# A minibinder for a bacterial IS200-like transposase domain

Target, a bacterial transposase IS200-like domain-containing protein: MRAFSCFFRSFFDNVKLYKAAHTVYKTQYHIVWITRYRRKILVTGVKSYLKIKLQEIRKYYPDWEYIEIGIKKDLIHLFMIIPPKYVVSKIVETIKKNTSSSLNRKFAFLKKVYWDRKGIWGKRYFVSTVGINEEVLRRYVESQEEETGQAQLEF

Starting minibinder, 65 residues: QEKKYLRAAITDQGNDDDEAELEALLDFARGNLTRQIMEITGASEEEVADEVERMVEALRKAALQ

Folding the sequences together gives this model.
């Protein structure tokens, strides 16, 4: 419980974006998806390699920051800070394509689990974000294009 | 007073319509939304439960359209 509360306080207290008030705000996302058919393929060695490949994507997108990477055997959770110019669907697409390709090349057993060659990831993803400035949040929504299935609360 | 907004979405069905995938994402969403609302409002898990369930159901309905 304490660690969870500290995580959210760190989200608001330690993000450099709020200390550099003259710059463009960066948007914070929780993004989650699962393996196709919920196969438990993300075992220790695969998980370790996946983390490496996730960090390698930053060579092409150095302004995509991972705050936390959570990996369960059939699920990945990314907590990220990303400039609002990037569309969430393109972020997810890029990460899924690169990691699916890399894992399939590295781990032969994945070709047996997914013999149809259609990738290791499910098509759906969950995303959530918190905005603390209505104007910044409005620009974010406009830049992401409208998606069905959204839920929103104002506090 | 500074306003805060919490937004959540699940993508539409795509080519792999797997009810188990949707349920797994909704289970995560429930936990994630609960934690975020509790942190934003200071409310207890019990106090946010009804609102979280409304959000989860909205996500489910939209994903199944």
């Amino acid at each position: 419980m304490r660690a969870f509360s500290c995580f959210f306080r760190s989200f608001f207290d330690n993000v450099k974006l709020y200390k550099a008030a003259h710059t463009v705000y960066k948007t914070q996302y929780h993004i989650v998806w699962i393996t196709r058919y919920r196969r438990k393929i993300l075992v220790t060695g695969v998980k370790s390699y996946l983390k490496i490949k996730l960090q390698e994507i930053r060579k092409y997108y150095p302004d995509w920051e991972y705050i936390e990477i959570g990996i369960k055997k059939d699920l990945i959770h990314l907590f990220m800070i990303i400039p609002p110019k990037y569309v969430v669907s393109k972020i997810v697409e890029t990460i899924k394509k690169n990691t699916s390709s890399s894992l399939n090349r590295k781990f032969a057993f994945l070709k047996k689990v997914y013999w149809d060659r259609k990738g290791i990831w499910g098509k759906r993803y969950f995303v959530s974000t918190v905005g603390i400035n209505e104007e910044v949040l409005r620009r974010y929504v406009e830049s992401q294009e409208e998606e069905t299935g959204q839920a929103q609360l104002e506090f | 007073q500074e306003k805060k907004y919490l937004r959540a979405a699940i993508t539409d069905q795509g080519n792999d319509d797997d009810e188990a995938e949707l349920e797994a994402l909704l289970d995560f969403a429930r936990g994630n939304l609960t934690r975020q609302i509790m942190e934003i409002t200071g409310a207890s898990e019990e106090e946010v439960a009804d609102e979280v369930e409304r959000m989860v159901e909205a996500l489910r309905k939209a994903a199944l359209q």

The site centred on two stretches of the target, Arg124 to Gly131 and Gly149 to Phe155. The binder's strand ran between them, making backbone hydrogen bonds to both. Its first helix lay across the target's sheet near Val32, Ile34 and Phe126, and its second helix ran beside the target's C-terminal tail.

All structures and effects of sequence changes described here were inferred from computation, not measured. Each round made one change to the template, meaning the best design up to that point.

## The helices over the sheet and tail

Round 1 changed the binder's Ala24 to Gly, which was predicted to be neutral. The alanine's methyl group had rested against the target's Ile34 and Arg38, which glycine only grazed. New contacts nearby, including a hydrogen bond from the backbone of binder Ala20 to target Arg38, may have compensated. The template kept alanine.

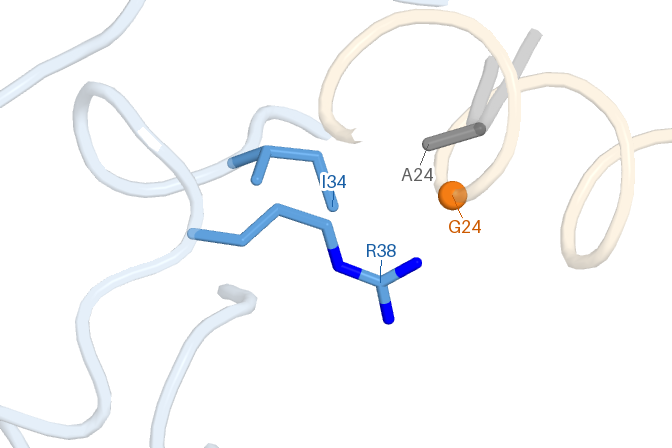
Ala24 to Gly beside target Ile34 and Arg38, with the old side chain in gray, the new one in orange and target residues in blue. The close-ups each come from a single predicted structure, whose polar contacts are dashed; only those that persist from model to model count as bonds in the text.

In round 2, Leu25 to Phe was predicted to diminish binding sharply. The leucine had nestled among the target's Val32, Arg124 and Tyr125, whereas the variant could not be placed on the target reliably. A larger, rigid ring probably did not fit there, and leucine stayed.

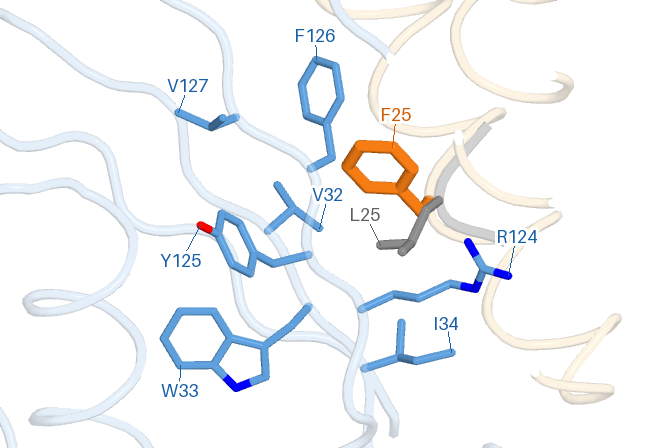
Leu25 to Phe, overlaid on the earlier design's pose, with target Val32, Ile34, Arg124 and Tyr125.

Glu51 to Met, in round 3, left predicted binding about the same. In the second helix, glutamate had leaned on the target's Leu153, and methionine reached Phe155 as well. A nonpolar side chain suited those neighbours chemically, but the extra contact brought no clear gain and the change was set aside.

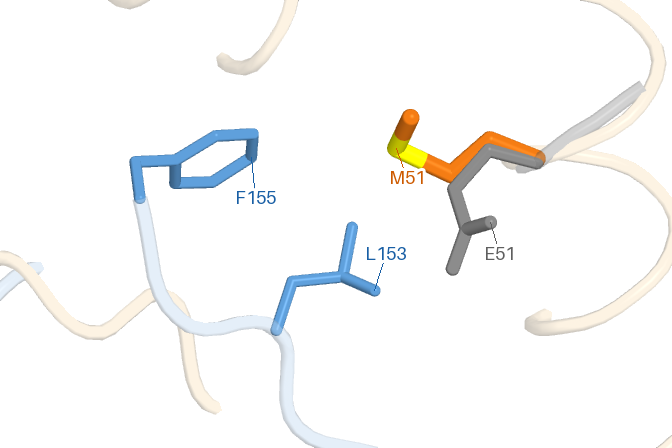
Glu51 to Met with target Leu153 and Phe155.

## The strand beside target Tyr125 and Phe126

Round 4 replaced the binder's Ile10 with Phe and gave a far poorer predicted binder. Isoleucine had sat against the target's Phe126, and with phenylalanine no dependable bound arrangement emerged. Isoleucine branches close to the backbone, which favors a strand, and is more compact than a ring. Either property could have mattered, and it was retained.

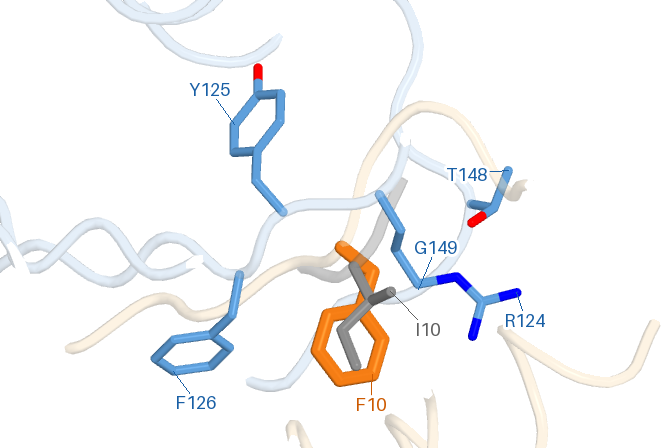
Ile10 to Phe near target Arg124, Tyr125 and Phe126.

Ile10 to Tyr followed in round 5 and was predicted to be strongly deleterious. Again the contact with target Phe126 gave way to an uncertain placement of the binder. The shared result suggested that the aromatic shape was the difficulty, with or without a hydroxyl. The template was unchanged.

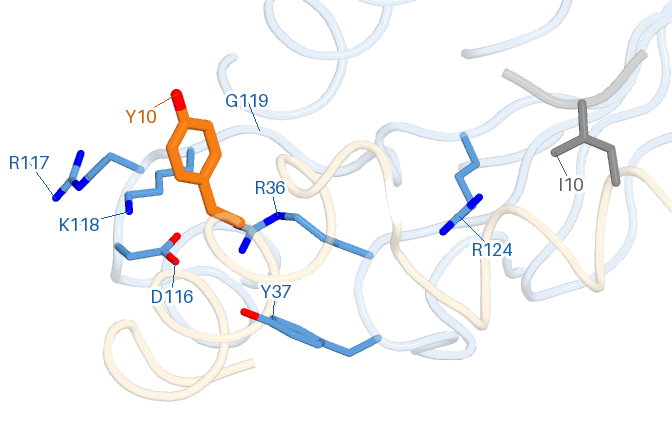
Ile10 to Tyr, overlaid on the earlier design's pose, with target residues including Arg36, Tyr37 and Arg124.

Round 6 changed Thr11 to Val, which was predicted to improve binding. Both residues paired with the backbone of the target's Tyr125 and lay against that residue, while the binder's Asp12 gained contact with target Arg124. Valine keeps threonine's branched shape but has a methyl in place of the hydroxyl, plausibly a better match for an aromatic neighbour. This variant became the template.

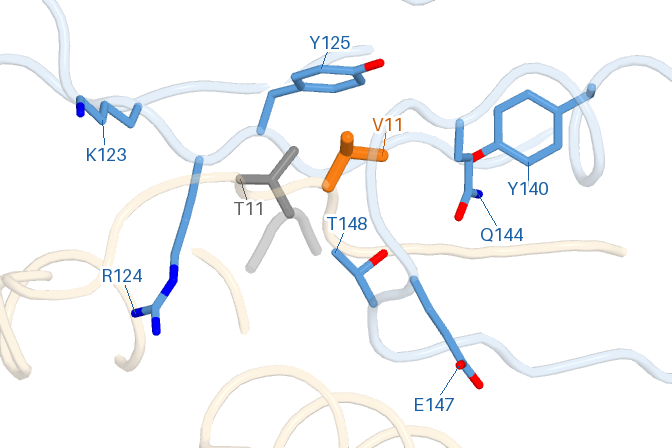
Thr11 to Val with target Lys123, Arg124 and Tyr125.

## Around the target's C-terminal tail

In round 7, the binder's Glu51 to Arg was predicted to boost binding. Arginine lay against the target's Leu153 just as glutamate had, so the contacts did not explain the gain. Since uncharged methionine had made no clear difference on the earlier template, positive charge may have helped near the acidic end of the target, although no salt bridge appeared. Arg51 was carried forward.

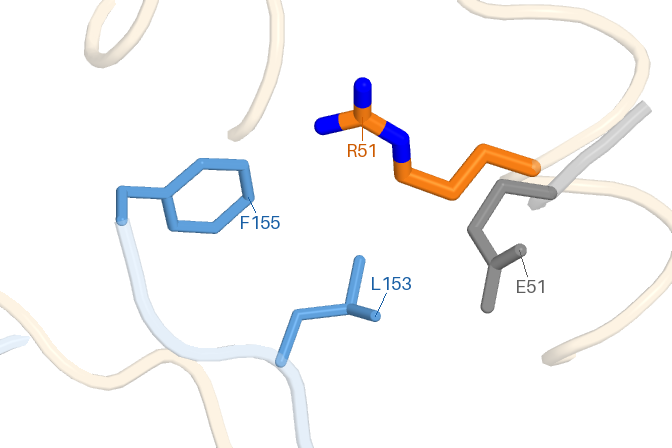
Glu51 to Arg with target Leu153 and Phe155.

Lys3 to Asn, in round 8, had no clear effect on predicted binding. The lysine's salt bridge to target Glu154 disappeared, and asparagine only brushed target residues Gly131 to Asn133. The binder's Leu6 and Arg7 also lost contact with target Val130 and Leu137, respectively. The template kept lysine.

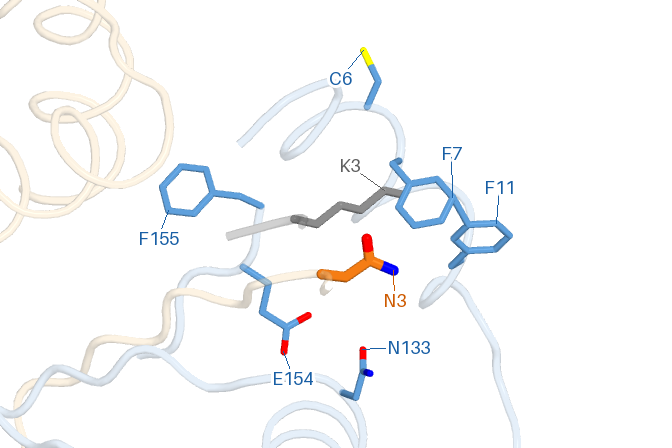
Lys3 to Asn with target Asn133, Glu154 and Phe155.

Round 9 tried Lys3 to Val, and it was predicted to be neutral. Valine also gave up the salt bridge and made only glancing contact with target Gly131. With both polar and nonpolar replacements tolerated, this charge pair seemed to contribute little, as is common in exposed loops. Valine was not adopted.

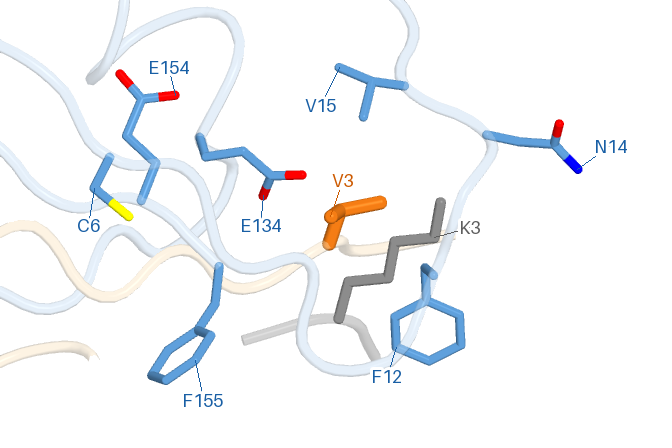
Lys3 to Val with target Glu134, Glu154 and Phe155.

## Along the paired strand

Round 10 changed the binder's Leu6 to Gly, which was predicted to impair binding. Leucine had touched the target's Val130 and Phe155 and paired with the backbone of Leu153. Glycine lost the side-chain contacts and paired with target Phe155 instead, displacing the binder's Lys4 from that role. An emptied hydrophobic space and a more flexible strand were likely causes. Leucine remained.

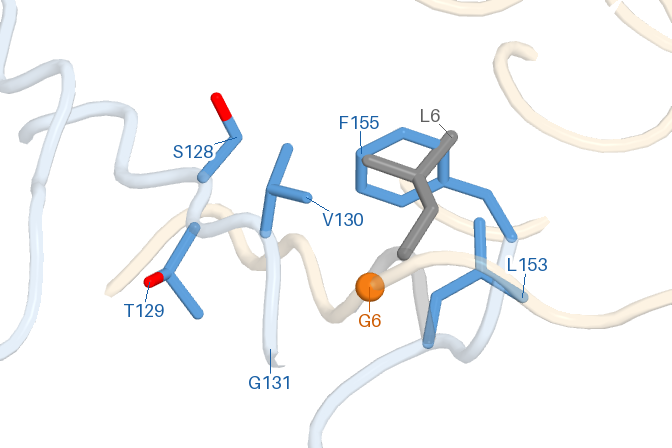
Leu6 to Gly with target Val130, Leu153 and Phe155.

Ala9 to Arg gave a comparable predicted binder in round 11. The backbone pairing with target Val127 and the contact with Gln150 survived, and the longer side chain also lay along target Val127 and Gly149. The binder's Arg7 meanwhile lost touch with target Leu137. There was apparently room for a long residue but no net advantage, so alanine stayed.

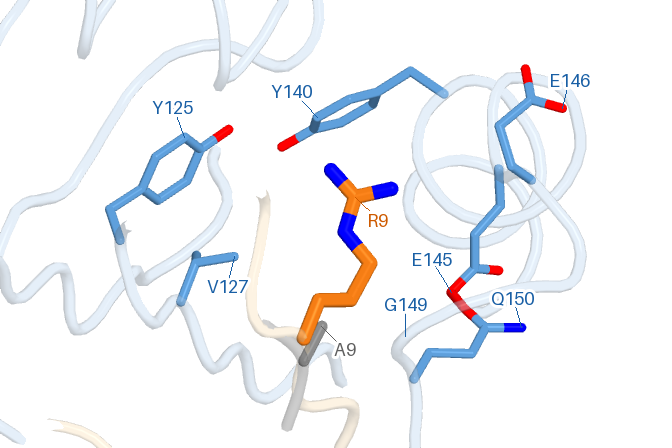
Ala9 to Arg with target Val127, Gly149 and Gln150.

## The loop at target Lys123 and Arg124

In round 12, the binder's Asp16 to Ser was predicted to be beneficial. Aspartate had rested against the target's Lys123, whereas serine lay against Arg124 and hydrogen-bonded to it. The backbone of binder Asp18 also bonded to that arginine, and binder Glu21 gained contact with target Gly122 while losing a hydrogen bond to the Tyr37 backbone.

Giving up an acid beside two basic residues might seem costly, but the aspartate had formed no salt bridge. The small hydroxyl side chain may have let the loop settle around target Arg124. Ser16 joined the template.

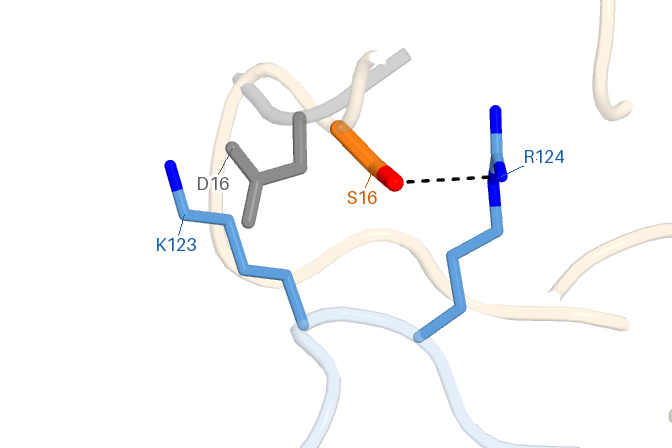
Asp16 to Ser with target Lys123 and Arg124.

## The margins of the helices

Round 13 changed the binder's Leu59 to Phe, with little effect on predicted binding. Leucine had only skimmed the target's Phe126 and Gly149, while the ring lay against Gly149, Gln150 and Ala151. Covering more of this tail segment did not appear to matter much, and the template kept leucine.

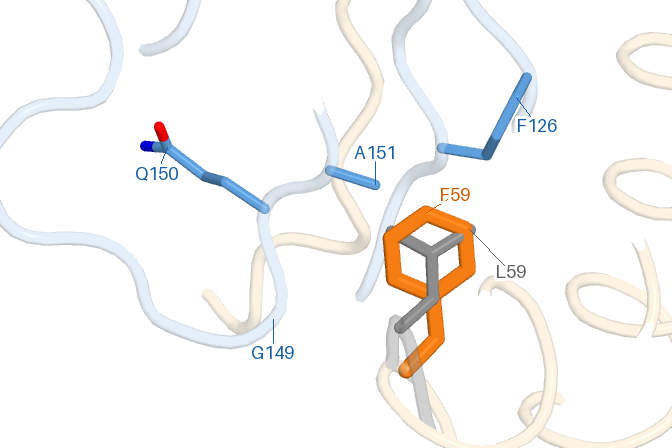
Leu59 to Phe with target Phe126, Gly149, Gln150 and Ala151.

Ile37 to Val, in round 14, was predicted to be neutral. The shorter side chain held on to the target's Phe155 but no longer reached Leu153. The binder's Arg51 gained contact with target Phe155, perhaps offsetting the loss. Isoleucine was retained.

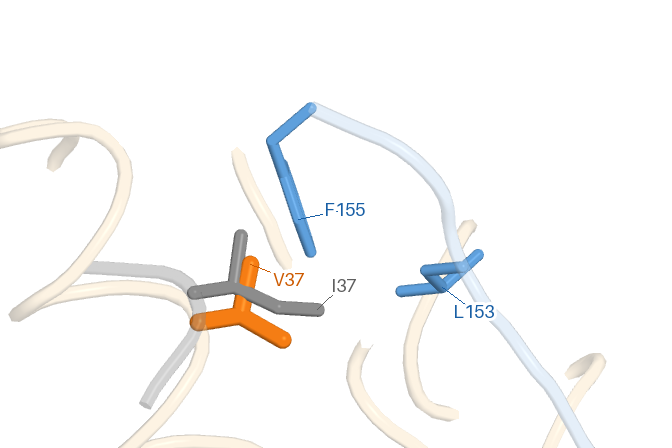
Ile37 to Val with target Leu153 and Phe155.

Round 15 swapped Glu39 for Asp and produced a similar predicted binder. Glutamate had been at the very edge of contact with the target's Phe12, and aspartate made no consistent contact at all. The change preserved the charge at a peripheral position, which probably explained the small effect. It was not carried forward.

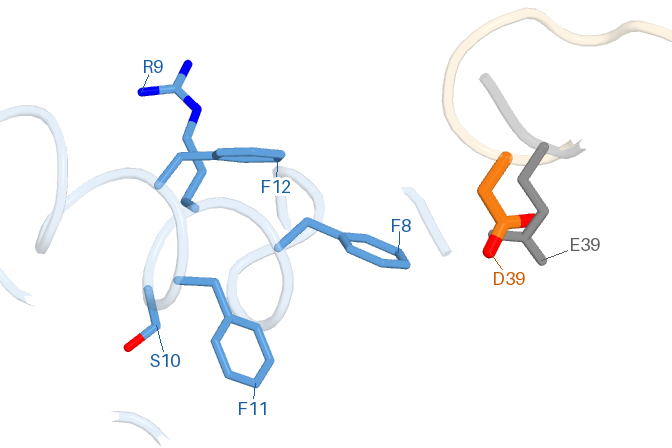
Glu39 to Asp beside target residues Phe8 to Phe12.

## The strand and the loop that follows it

In round 16, the binder's Gly14 to Leu was predicted to diminish binding. Leucine made fuller contact with the target's Lys123 than glycine had, and binder Ile10 gained a backbone hydrogen bond to target Gly149. However, the neighbouring binder residue Gln13 lost its hydrogen bond to the backbone of target Ser89. The branched, nonpolar side chain may have unsettled this polar loop, and glycine stayed.

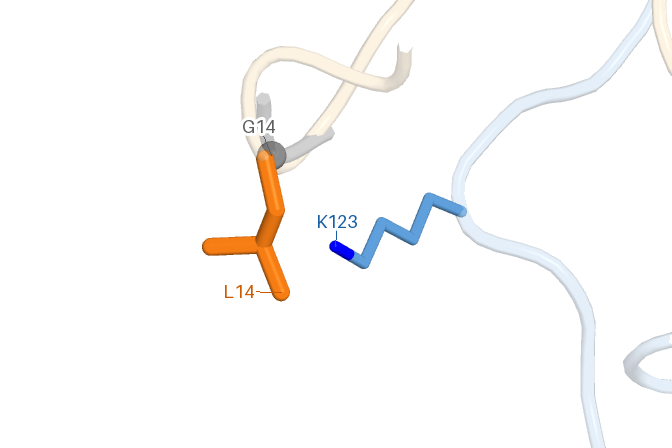
Gly14 to Leu with target Lys123.

Leu6 to Phe, in round 17, gave a poorer predicted binder. The ring preserved leucine's contact with target Val130 and backbone pairing with Leu153, and also touched Ser128. No lost contact accounted for the decline. Taken with the glycine result, it suggested a space suited to a medium-sized aliphatic residue, so leucine was kept.

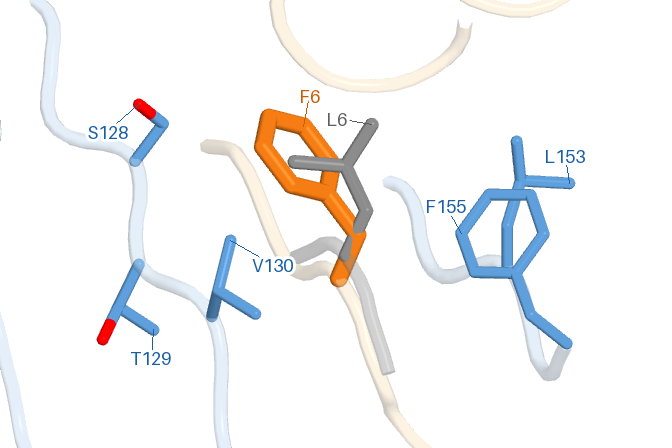
Leu6 to Phe with target Ser128, Val130 and Leu153.

Round 18 changed Gly14 to Lys, which was predicted to be neutral. Like leucine, lysine lay against the target's Lys123, but this time binder Gln13 kept its bond to target Ser89. Glycine was therefore not essential, and a flexible, polar side chain seemed easier to accommodate than leucine. The template did not change.

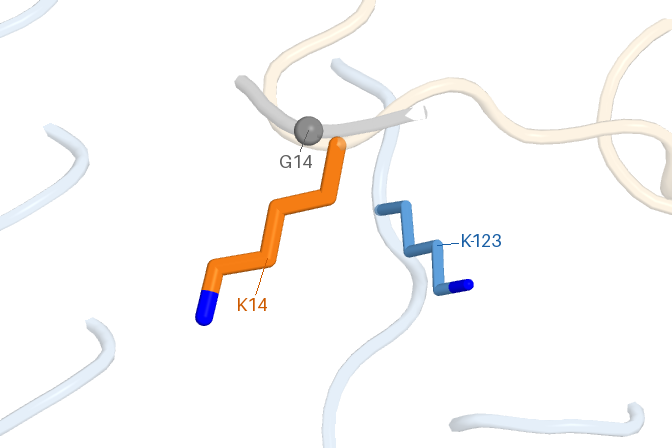
Gly14 to Lys with target Lys123.

Arg7 to Asn, in round 19, neither improved nor impaired predicted binding appreciably. Asparagine kept the backbone pairing with target Thr129, the contact with Tyr140 and the hydrogen bond to Gln152. It gave up target Gln150 but settled against Leu137 and Gln152. These exchanges appeared to balance, and arginine remained.

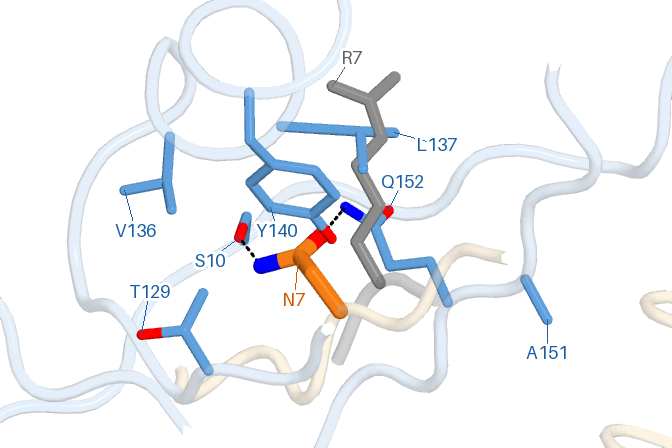
Arg7 to Asn with target Thr129, Leu137, Tyr140 and Gln152.

## The resulting complex

The best design carried Thr11 to Val, Glu51 to Arg and Asp16 to Ser. It was a far better predicted binder than the starting design, and its interface was modelled with confidence.

Final sequence: QEKKYLRAAIVDQGNSDDEAELEALLDFARGNLTRQIMEITGASEEEVADRVERMVEALRKAALQ

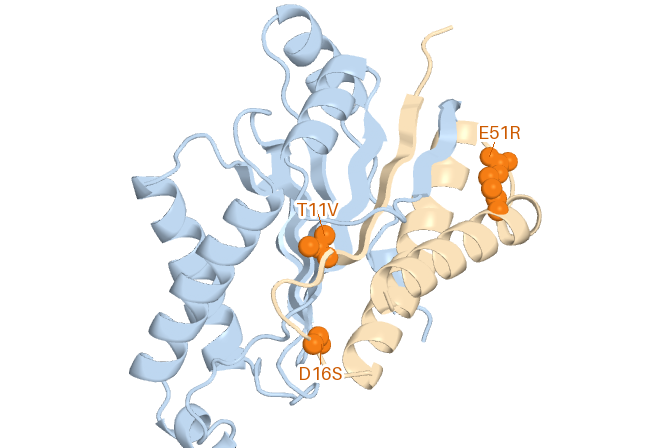
The final complex, with the target in pale blue, the binder in pale orange and side chains that differ from the start as orange spheres.

## What the predictions favored for this target

The favored binder had a strand, Lys4 to Val11, paired with the target's Tyr125 to Gly131 on one side and Ala151 to Phe155 on the other. The predictions preferred aliphatic side chains at its key positions: Leu6 against target Val130, Ile10 against Phe126 and Val11 against Tyr125. In the first helix, they preferred Leu25 beside target Val32. The binder's Phe28 and Asn32 also sat on the sheet, and Ile40 met target Val130 and Phe155, but these were never varied.

Among polar positions, the predictions favored a small hydrogen-bonding serine at binder position 16, where it joined Asp12, Asp18 and Glu21 around target Arg124. They also favored arginine over glutamate at position 51, beside target Leu153. Binder positions 3, 7, 9, 24, 37, 39 and 59 tolerated the replacements tried without a clear gain.

The changes to avoid were aromatic rings at binder positions 10 and 25 above all, followed by glycine or phenylalanine at 6 and leucine at 14. Added contact alone was a poor guide to predicted binding, and the modelled site favored side chains that matched the available space and preserved the strand pairing.